# Editing a minibinder against a Deinococcus hydrolase

The target was a Deinococcus hydrolase of the haloacid dehalogenase-like family.

Target sequence: MTPSNSGPTPSFLWDLDGTLLDTYPAIDGALQDALAALGRPTELTALVPLTRVTLGHAIGTLAARLGLEEDALWQAHGQAEARRSGQFAPPMPYACEVMTEVRARGALNLVVTHRDREGAIVRLQAAGLWPLVDDLISVSDGYARKPDPAMFLAAMDRHALKPAGCLAVGDRELDIRAAHDAGIPAALLVTPGANLAVEAEYMLPDLKALLGVLNTDLPA

Starting binder sequence: RIYRFVFSFEKDGEIVFFYLEFEPKFSPEQFLKLYEKFKEFFEENGSLNDLDSEKIAEIVEAVLDEN

This is the structural model for those sequences.
Amino acid sequence: MTPSNSGPTPSFLWDLDGTLLDTYPAIDGALQDALAALGRPTELTALVPLTRVTLGHAIGTLAARLGLEEDALWQAHGQAEARRSGQFAPPMPYACEVMTEVRARGALNLVVTHRDREGAIVRLQAAGLWPLVDDLISVSDGYARKPDPAMFLAAMDRHALKPAGCLAVGDRELDIRAAHDAGIPAALLVTPGANLAVEAEYMLPDLKALLGVLNTDLPA
Amino acid sequence: RIYRFVFSFEKDGEIVFFYLEFEPKFSPEQFLKLYEKFKEFFEENGSLNDLDSEKIAEIVEAVLDEN
């Protein structure tokens, strides 16, 4: 008799941008357009390492480096993003398949995002993922932002989830740090052009790898 | 710290799972190139059965040499 040494399927705590939704081409492009509009044309290769920290970090760093007013760059980025607003980002490859499998196994898909609630919902709807989302923790809920663990802890408390029953999935260092400070393991979705110095329990080249994780008992 | 790199490949509608544990860190670019090399191996050979430690080391060395 071989007892099972695997736990039940974990509930997934998902980041939105760059993880469930392929938003970085539009984010980076809008920032490039904003810089060009302010007379500082900049190549995407210089932007990607900054936006993968946060958009706010990128804007602050570029404004300082290029002698721009930070508010002016925020405004120009907002205008560039608004011109792109009719083209919501598609889902990341295999996002739907993984989320479907998580729910089919009786676990939850929770989204933890810095986007406001309405903005997150409309994007998840446009990508066809909203019916697979069991709950959403957004910046609108008033918890401290990642890398603070508060948003993860709130999601876990709402659904009576223990750390052993959770897996965080994100594409940025702050996602991994917030998850670890909440006591849960994390999977890092590795994307090109990012300069990340982060440790995660799983390193993924795409979300398809999570189907393998769900179908086997991986060692801790 | 050992990193767990997780790869899934699809063959005839079936998911083939593979993972590697490494001590050294890779840059994101090196990690993605490593993934592409293992994908190429799988596509050329139809399986991962011949992917032994010597072949893994050869692939890793090639990725590290490319920078």

All structures and outcomes here are computed predictions, untested by experiment.

## p.Phe31Trp and p.Tyr35Trp

For p.Phe31Trp with p.Tyr35Trp, predicted binding was lower than for the starting binder, the first baseline. In the binder's first helix, Phe31 had rested against target Val190, Met203, Leu204 and Pro205, while Tyr35 touched Pro205 and hydrogen-bonded to Asp206. The variant could not be placed reliably on the target. The larger rings may have crowded this patch, but neither edit was tested alone.

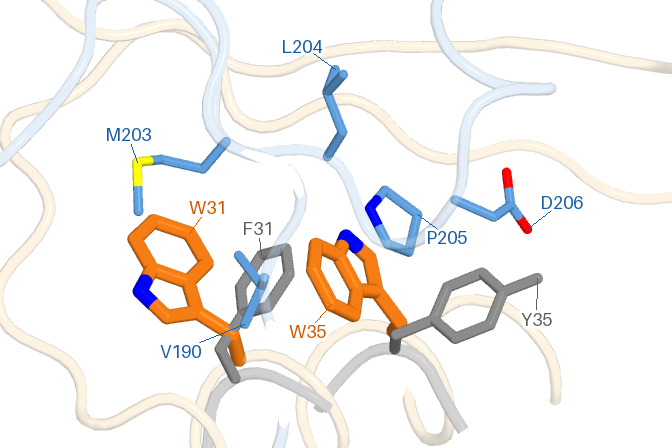
Binder p.Phe31Trp and p.Tyr35Trp near target Val190, Met203, Leu204, Pro205 and Asp206, with old side chains gray, new ones orange and target residues blue. Each close-up shows one of several predicted models, with close polar atoms joined by dashes; a bond that most other predictions lack is treated as absent in the text.

## p.Ser8Ala and p.Pro28Ala

Together, p.Ser8Ala and p.Pro28Ala made the binder bind far better in the model, and this variant became the baseline. Position 8, in the first strand, still met target Lys208, and position 28, in the first helix, still met target Ala194. Binder Ile15 also reached Lys208. Alanine may suit the nonpolar stem of that lysine and restores a backbone NH that proline lacks, but the contacts hardly explained so large a gain.

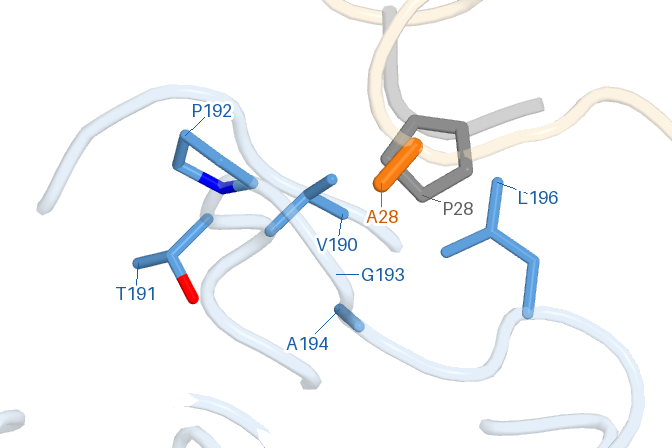
Binder p.Pro28Ala beside target Pro192, Gly193, Ala194 and Leu196.

## p.Phe17Val

Here p.Phe17Val kept predicted binding about steady, and the baseline stood. In the binder's second strand, Phe17 had lain against Leu211 and Gly212 of a target helix. Valine kept Gly212 and exchanged Leu211 for Leu218, suggesting that a smaller hydrophobic side chain could serve.

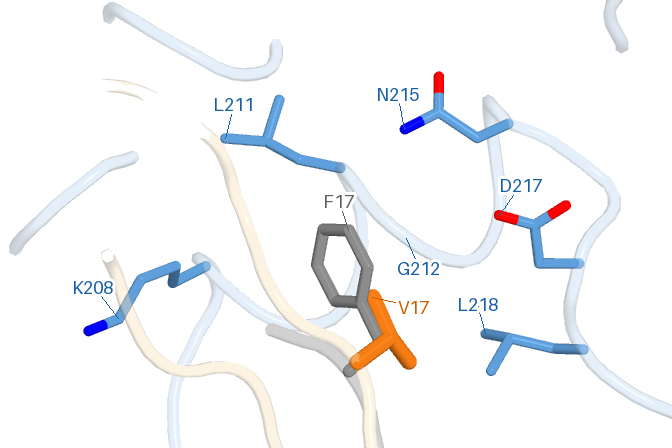
Binder p.Phe17Val near target Leu211, Gly212 and Leu218.

## p.Ser27Gly and p.Phe31Met

The variant with p.Ser27Gly and p.Phe31Met looked like a step backward in predicted binding and was dropped. Binder loop position 27 only grazed target Leu196 either way. Met31 kept target Leu196 and Met203 but lost Val190, Leu204 and Pro205. Binder Phe5 picked up Leu204 and Pro205, and Ala28 reached Leu196, while Phe7 left Pro205. Flexible methionine probably filled the patch less well than a flat ring, though glycine may also have loosened the loop.

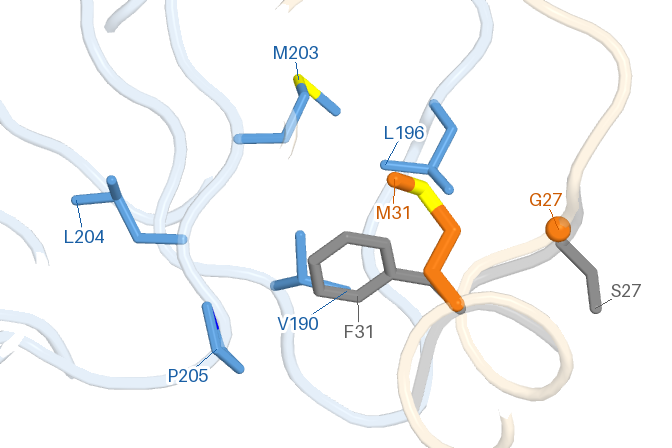
Binder p.Ser27Gly and p.Phe31Met near target Val190, Leu196, Met203, Leu204 and Pro205.

## p.Pro24Glu

Put simply, p.Pro24Glu was predicted to make the binder hold the target more tightly, and it joined the baseline. Neither residue at this loop position touched the target consistently, and binder Leu32 lost contact with target Pro205. The contacts did not explain the gain.

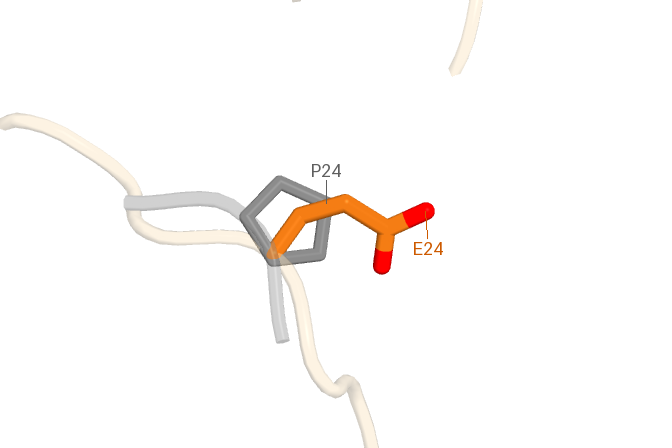
Binder p.Pro24Glu, with no target residue close enough to be drawn.

## p.Tyr3Val and p.Ile15Leu

Relative to the baseline, p.Tyr3Val with p.Ile15Leu was predicted to benefit binding, and both were kept. In the first strand, Val3 gave up tyrosine's hydrogen bond to target Glu199 but still touched Glu199 and Met203. In the second, Leu15 met target Lys208 as isoleucine had. Binder Arg4 gained a backbone hydrogen bond with target Glu201, and binder Lys25 reached Glu199. Valine favors strands and may have helped extend the pairing between the chains, although its contribution was not isolated.

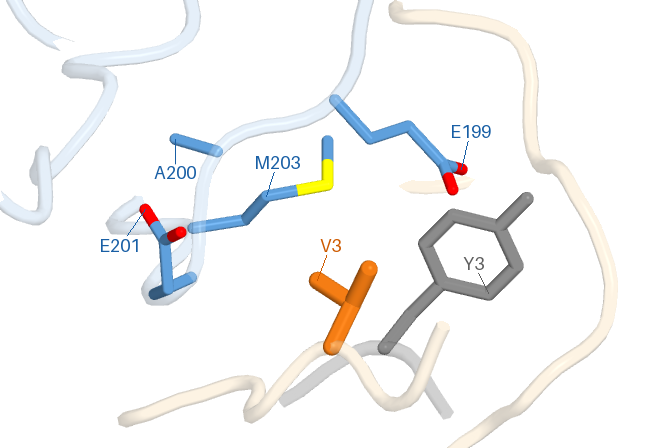
Binder p.Tyr3Val beside target Glu199, Glu201 and Met203.

## p.Glu21Asp and p.Leu32His

For p.Glu21Asp with p.Leu32His, computed binding was higher, and the pair entered the baseline. Position 21, in the second strand, had no persistent target contact before or after. In the helix, Leu32 had touched target Val190, Thr191 and Pro192. His32 lay against Val190, Pro192 and Pro205 and hydrogen-bonded to the Val190 backbone. A polar ring plausibly suits a loop offering both nonpolar surface and exposed backbone, but the gain belonged to the pair.

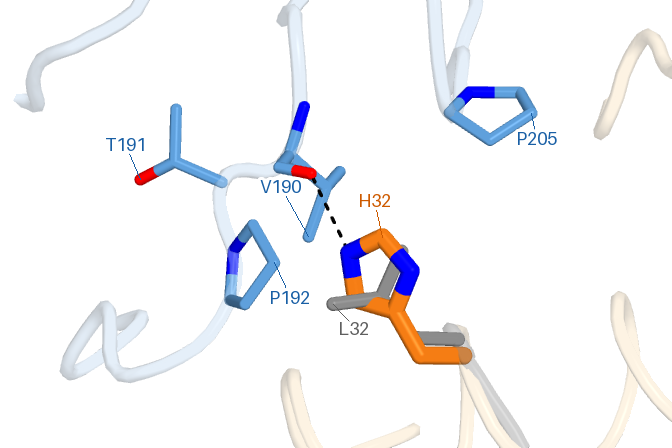
Binder p.Leu32His near target Val190, Thr191, Pro192 and Pro205.

## p.Phe17Trp and p.Phe31Leu

The edits p.Phe17Trp and p.Phe31Leu made the binder bind far worse in the model and were discarded. Trp17 kept target Gly212 but traded Leu211 for Asn215, and Leu31 retained only Val190. Binder Arg1 lost its salt bridge and Arg4 its backbone hydrogen bond, both with target Glu201, while Tyr19 lost its hydrogen bond to the Gly212 backbone. Extra bulk at one site and poor filling at the other may have shifted the whole binder.

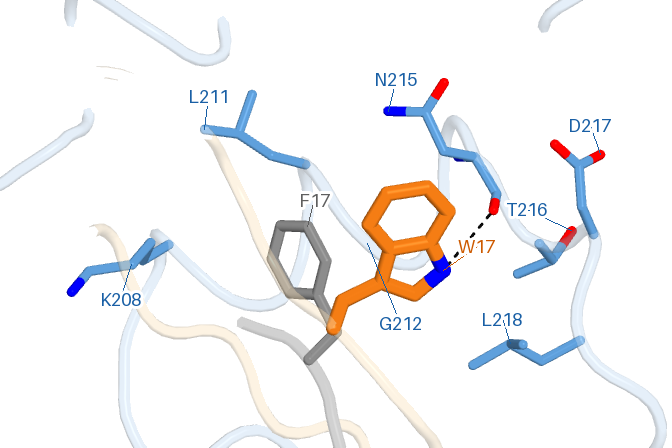
Binder p.Phe17Trp near target Leu211, Gly212 and Asn215.

## p.Phe22Ile and p.His32Asn

Here p.Phe22Ile with p.His32Asn left predicted binding roughly unchanged, so the baseline remained. Position 22, in the second strand, made no lasting target contact with either residue. Asn32 lost histidine's packing and hydrogen bond, while contact with target Leu196 passed from binder Ala28 to Phe31. The histidine's contacts therefore seemed dispensable, unless Ile22 compensated.

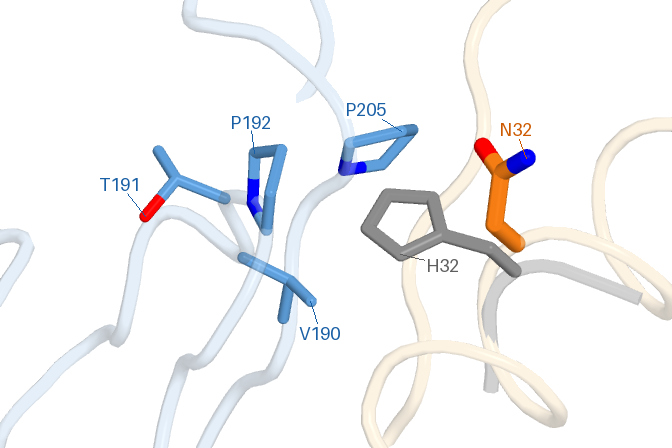
Binder p.His32Asn near target Val190, Pro192 and Pro205.

## p.Arg1Lys and p.Phe26His

The variant with p.Arg1Lys and p.Phe26His looked much like the baseline in predicted binding and was not adopted. Both sites lay in binder loops. Lys1 did not keep the salt bridge to target Glu201, and His26 lost a faint contact with target Leu196. Binder Val6 gained target Gly212. The salt bridge apparently mattered little, as is common for exposed ion pairs.

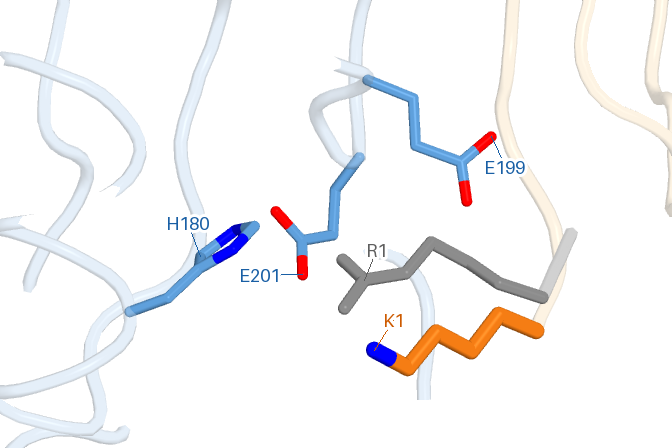
Binder p.Arg1Lys near target Glu199 and Glu201.

## p.Ser27Lys and p.Phe31Met

In short, p.Ser27Lys with p.Phe31Met was predicted to make the binder hold far less tightly, and the baseline stayed. Lys27 lost serine's marginal contact with target Leu196. Met31 kept target Val190 and Pro205 but lost the strand residues Met203 and Leu204. Methionine again covered less of the patch, a plausible shared cause of both setbacks, although position 27 changed each time.

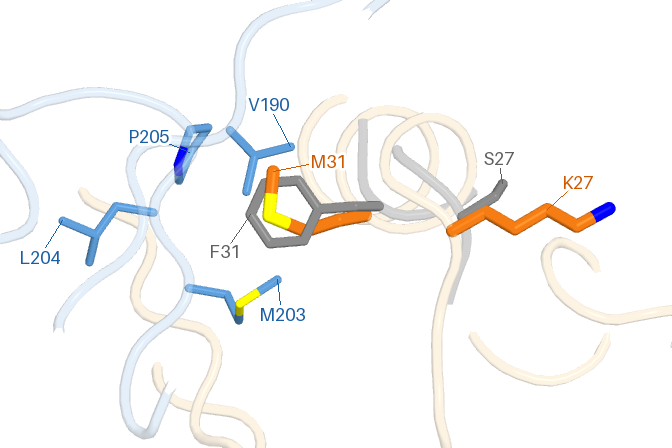
Binder p.Ser27Lys and p.Phe31Met near target Val190, Met203, Leu204 and Pro205.

## p.Ala8Leu and p.Phe17Tyr

Relative to the baseline, p.Ala8Leu with p.Phe17Tyr was predicted to be strongly detrimental to binding and was set aside. Leu8 touched target Ala209 as well as Lys208, and Tyr17 kept Gly212 but traded Leu211 for Thr216. Binder Leu15 left Lys208, and hydrogen bonds vanished from binder Glu10 to target Tyr94 and from Tyr19 to Gly212. Either larger side chain may have pushed the binder's strands off the target helix.

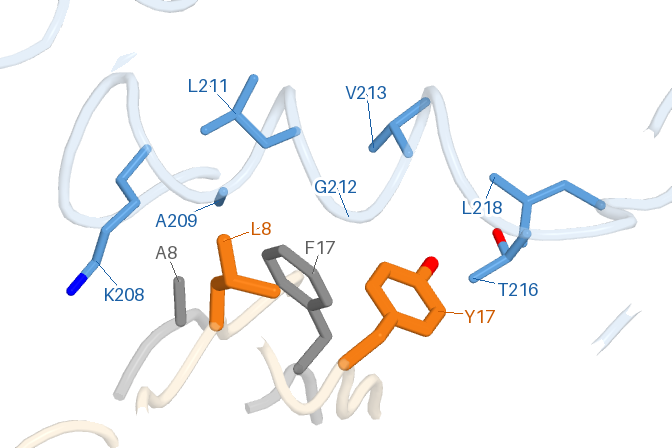
Binder p.Ala8Leu and p.Phe17Tyr near target Lys208, Ala209, Leu211, Gly212 and Thr216.

## p.Arg1Glu and p.Tyr35Ala

For p.Arg1Glu with p.Tyr35Ala, predicted binding was far lower, and neither was kept. Glu1 lost the salt bridge to target Glu201 and put a negative charge near target Glu199. Ala35 still touched target Pro205, and binder Val6 gained Gly212. Since the lysine variant had tolerated losing the bridge, charge repulsion or removal of the tyrosine ring seemed the likelier cause.

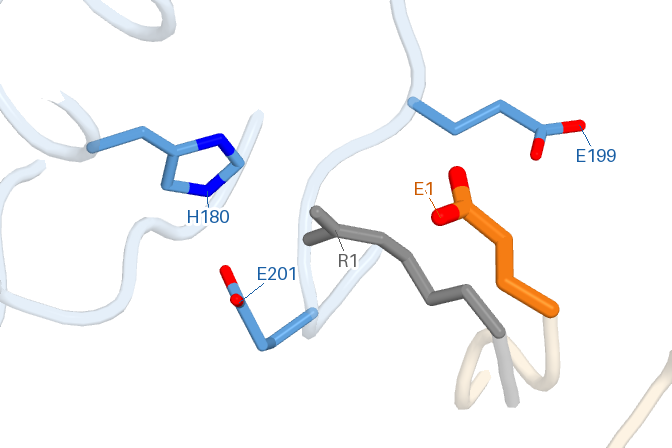
Binder p.Arg1Glu near target Glu199 and Glu201.

## p.Tyr19Val and p.Ala28Pro

Together, p.Tyr19Val and p.Ala28Pro made the binder bind worse in the model, leaving the baseline in place. In the second strand, Tyr19 had rested on target Gly212 and Thr216 and hydrogen-bonded to the Gly212 backbone. Val19 touched only Leu218. The restored Pro28 met target Ala194 and Leu196 just as alanine had. The contacts pointed to position 19, though proline may have contributed.

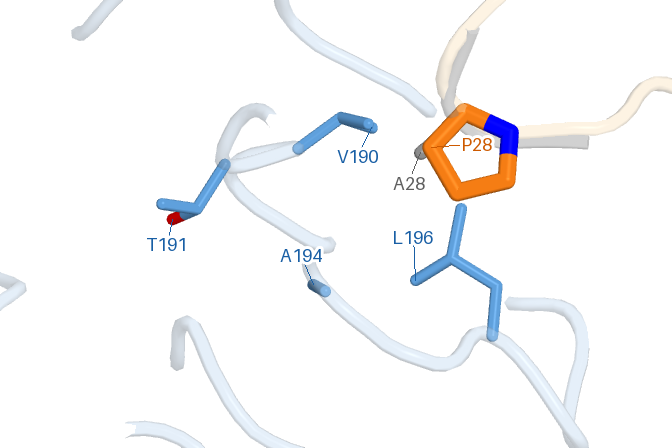
Binder p.Ala28Pro beside target Ala194 and Leu196.

## p.Tyr19Leu

Here p.Tyr19Leu lowered predicted binding and was not retained. Leu19 lost target Gly212, including the hydrogen bond, and only brushed Thr216, while binder Leu15 left target Lys208. This lone edit suggested that tyrosine's reach, ring or hydroxyl mattered, all of which valine also lacked.

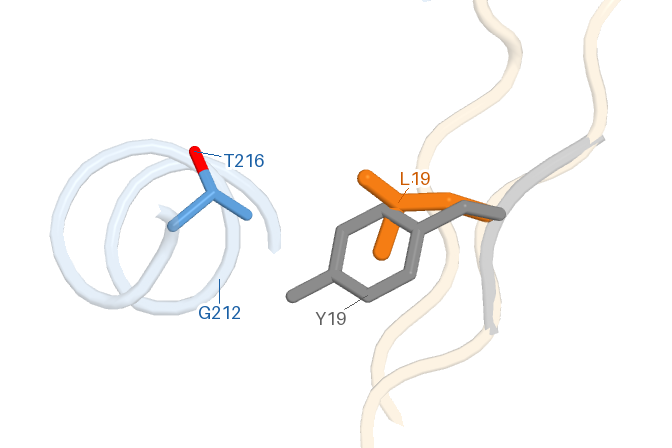
Binder p.Tyr19Leu near target Gly212 and Thr216.

## The resulting binder

The best design carried p.Tyr3Val, p.Ser8Ala, p.Ile15Leu, p.Glu21Asp, p.Pro24Glu, p.Pro28Ala and p.Leu32His. It was predicted to bind far better than the starting binder, with a confidently modelled interface.

Final sequence: RIVRFVFAFEKDGELVFFYLDFEEKFSAEQFHKLYEKFKEFFEENGSLNDLDSEKIAEIVEAVLDEN

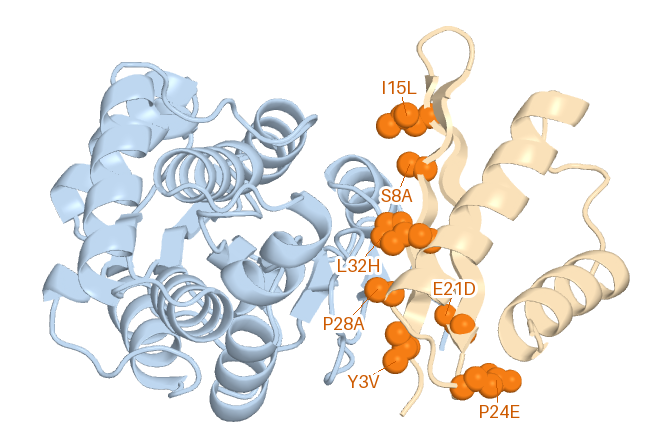
The final complex, with the target pale blue, the binder pale orange and side chains that differ from the start as orange spheres.

## What the predictions favored

The predictions favored a binder strand paired with the target's backbone at Glu201 and Met203, through Arg4 and Val6, with nonpolar side chains at 3 and 5 to 7. Binder Phe31 covered the hydrophobic patch of target Val190, Met203, Leu204 and Pro205, with Tyr35 alongside. Every variant replacing either fared worse, though always with a second edit.

Against the target helix spanning Lys208 to Val213, the predictions favored a small residue at binder position 8, phenylalanine or valine at 17, and tyrosine at 19 to reach the Gly212 backbone. Alanine at 28 and histidine at 32 suited the target loop from Val190 to Leu196, although the histidine appeared replaceable. Glutamate at 24 helped without steady target contact.

The predictions argued against aliphatic replacements at 19 and, on the evidence of paired edits, against extra bulk at 8 or 17 and a negative charge at position 1, near target Glu199 and Glu201.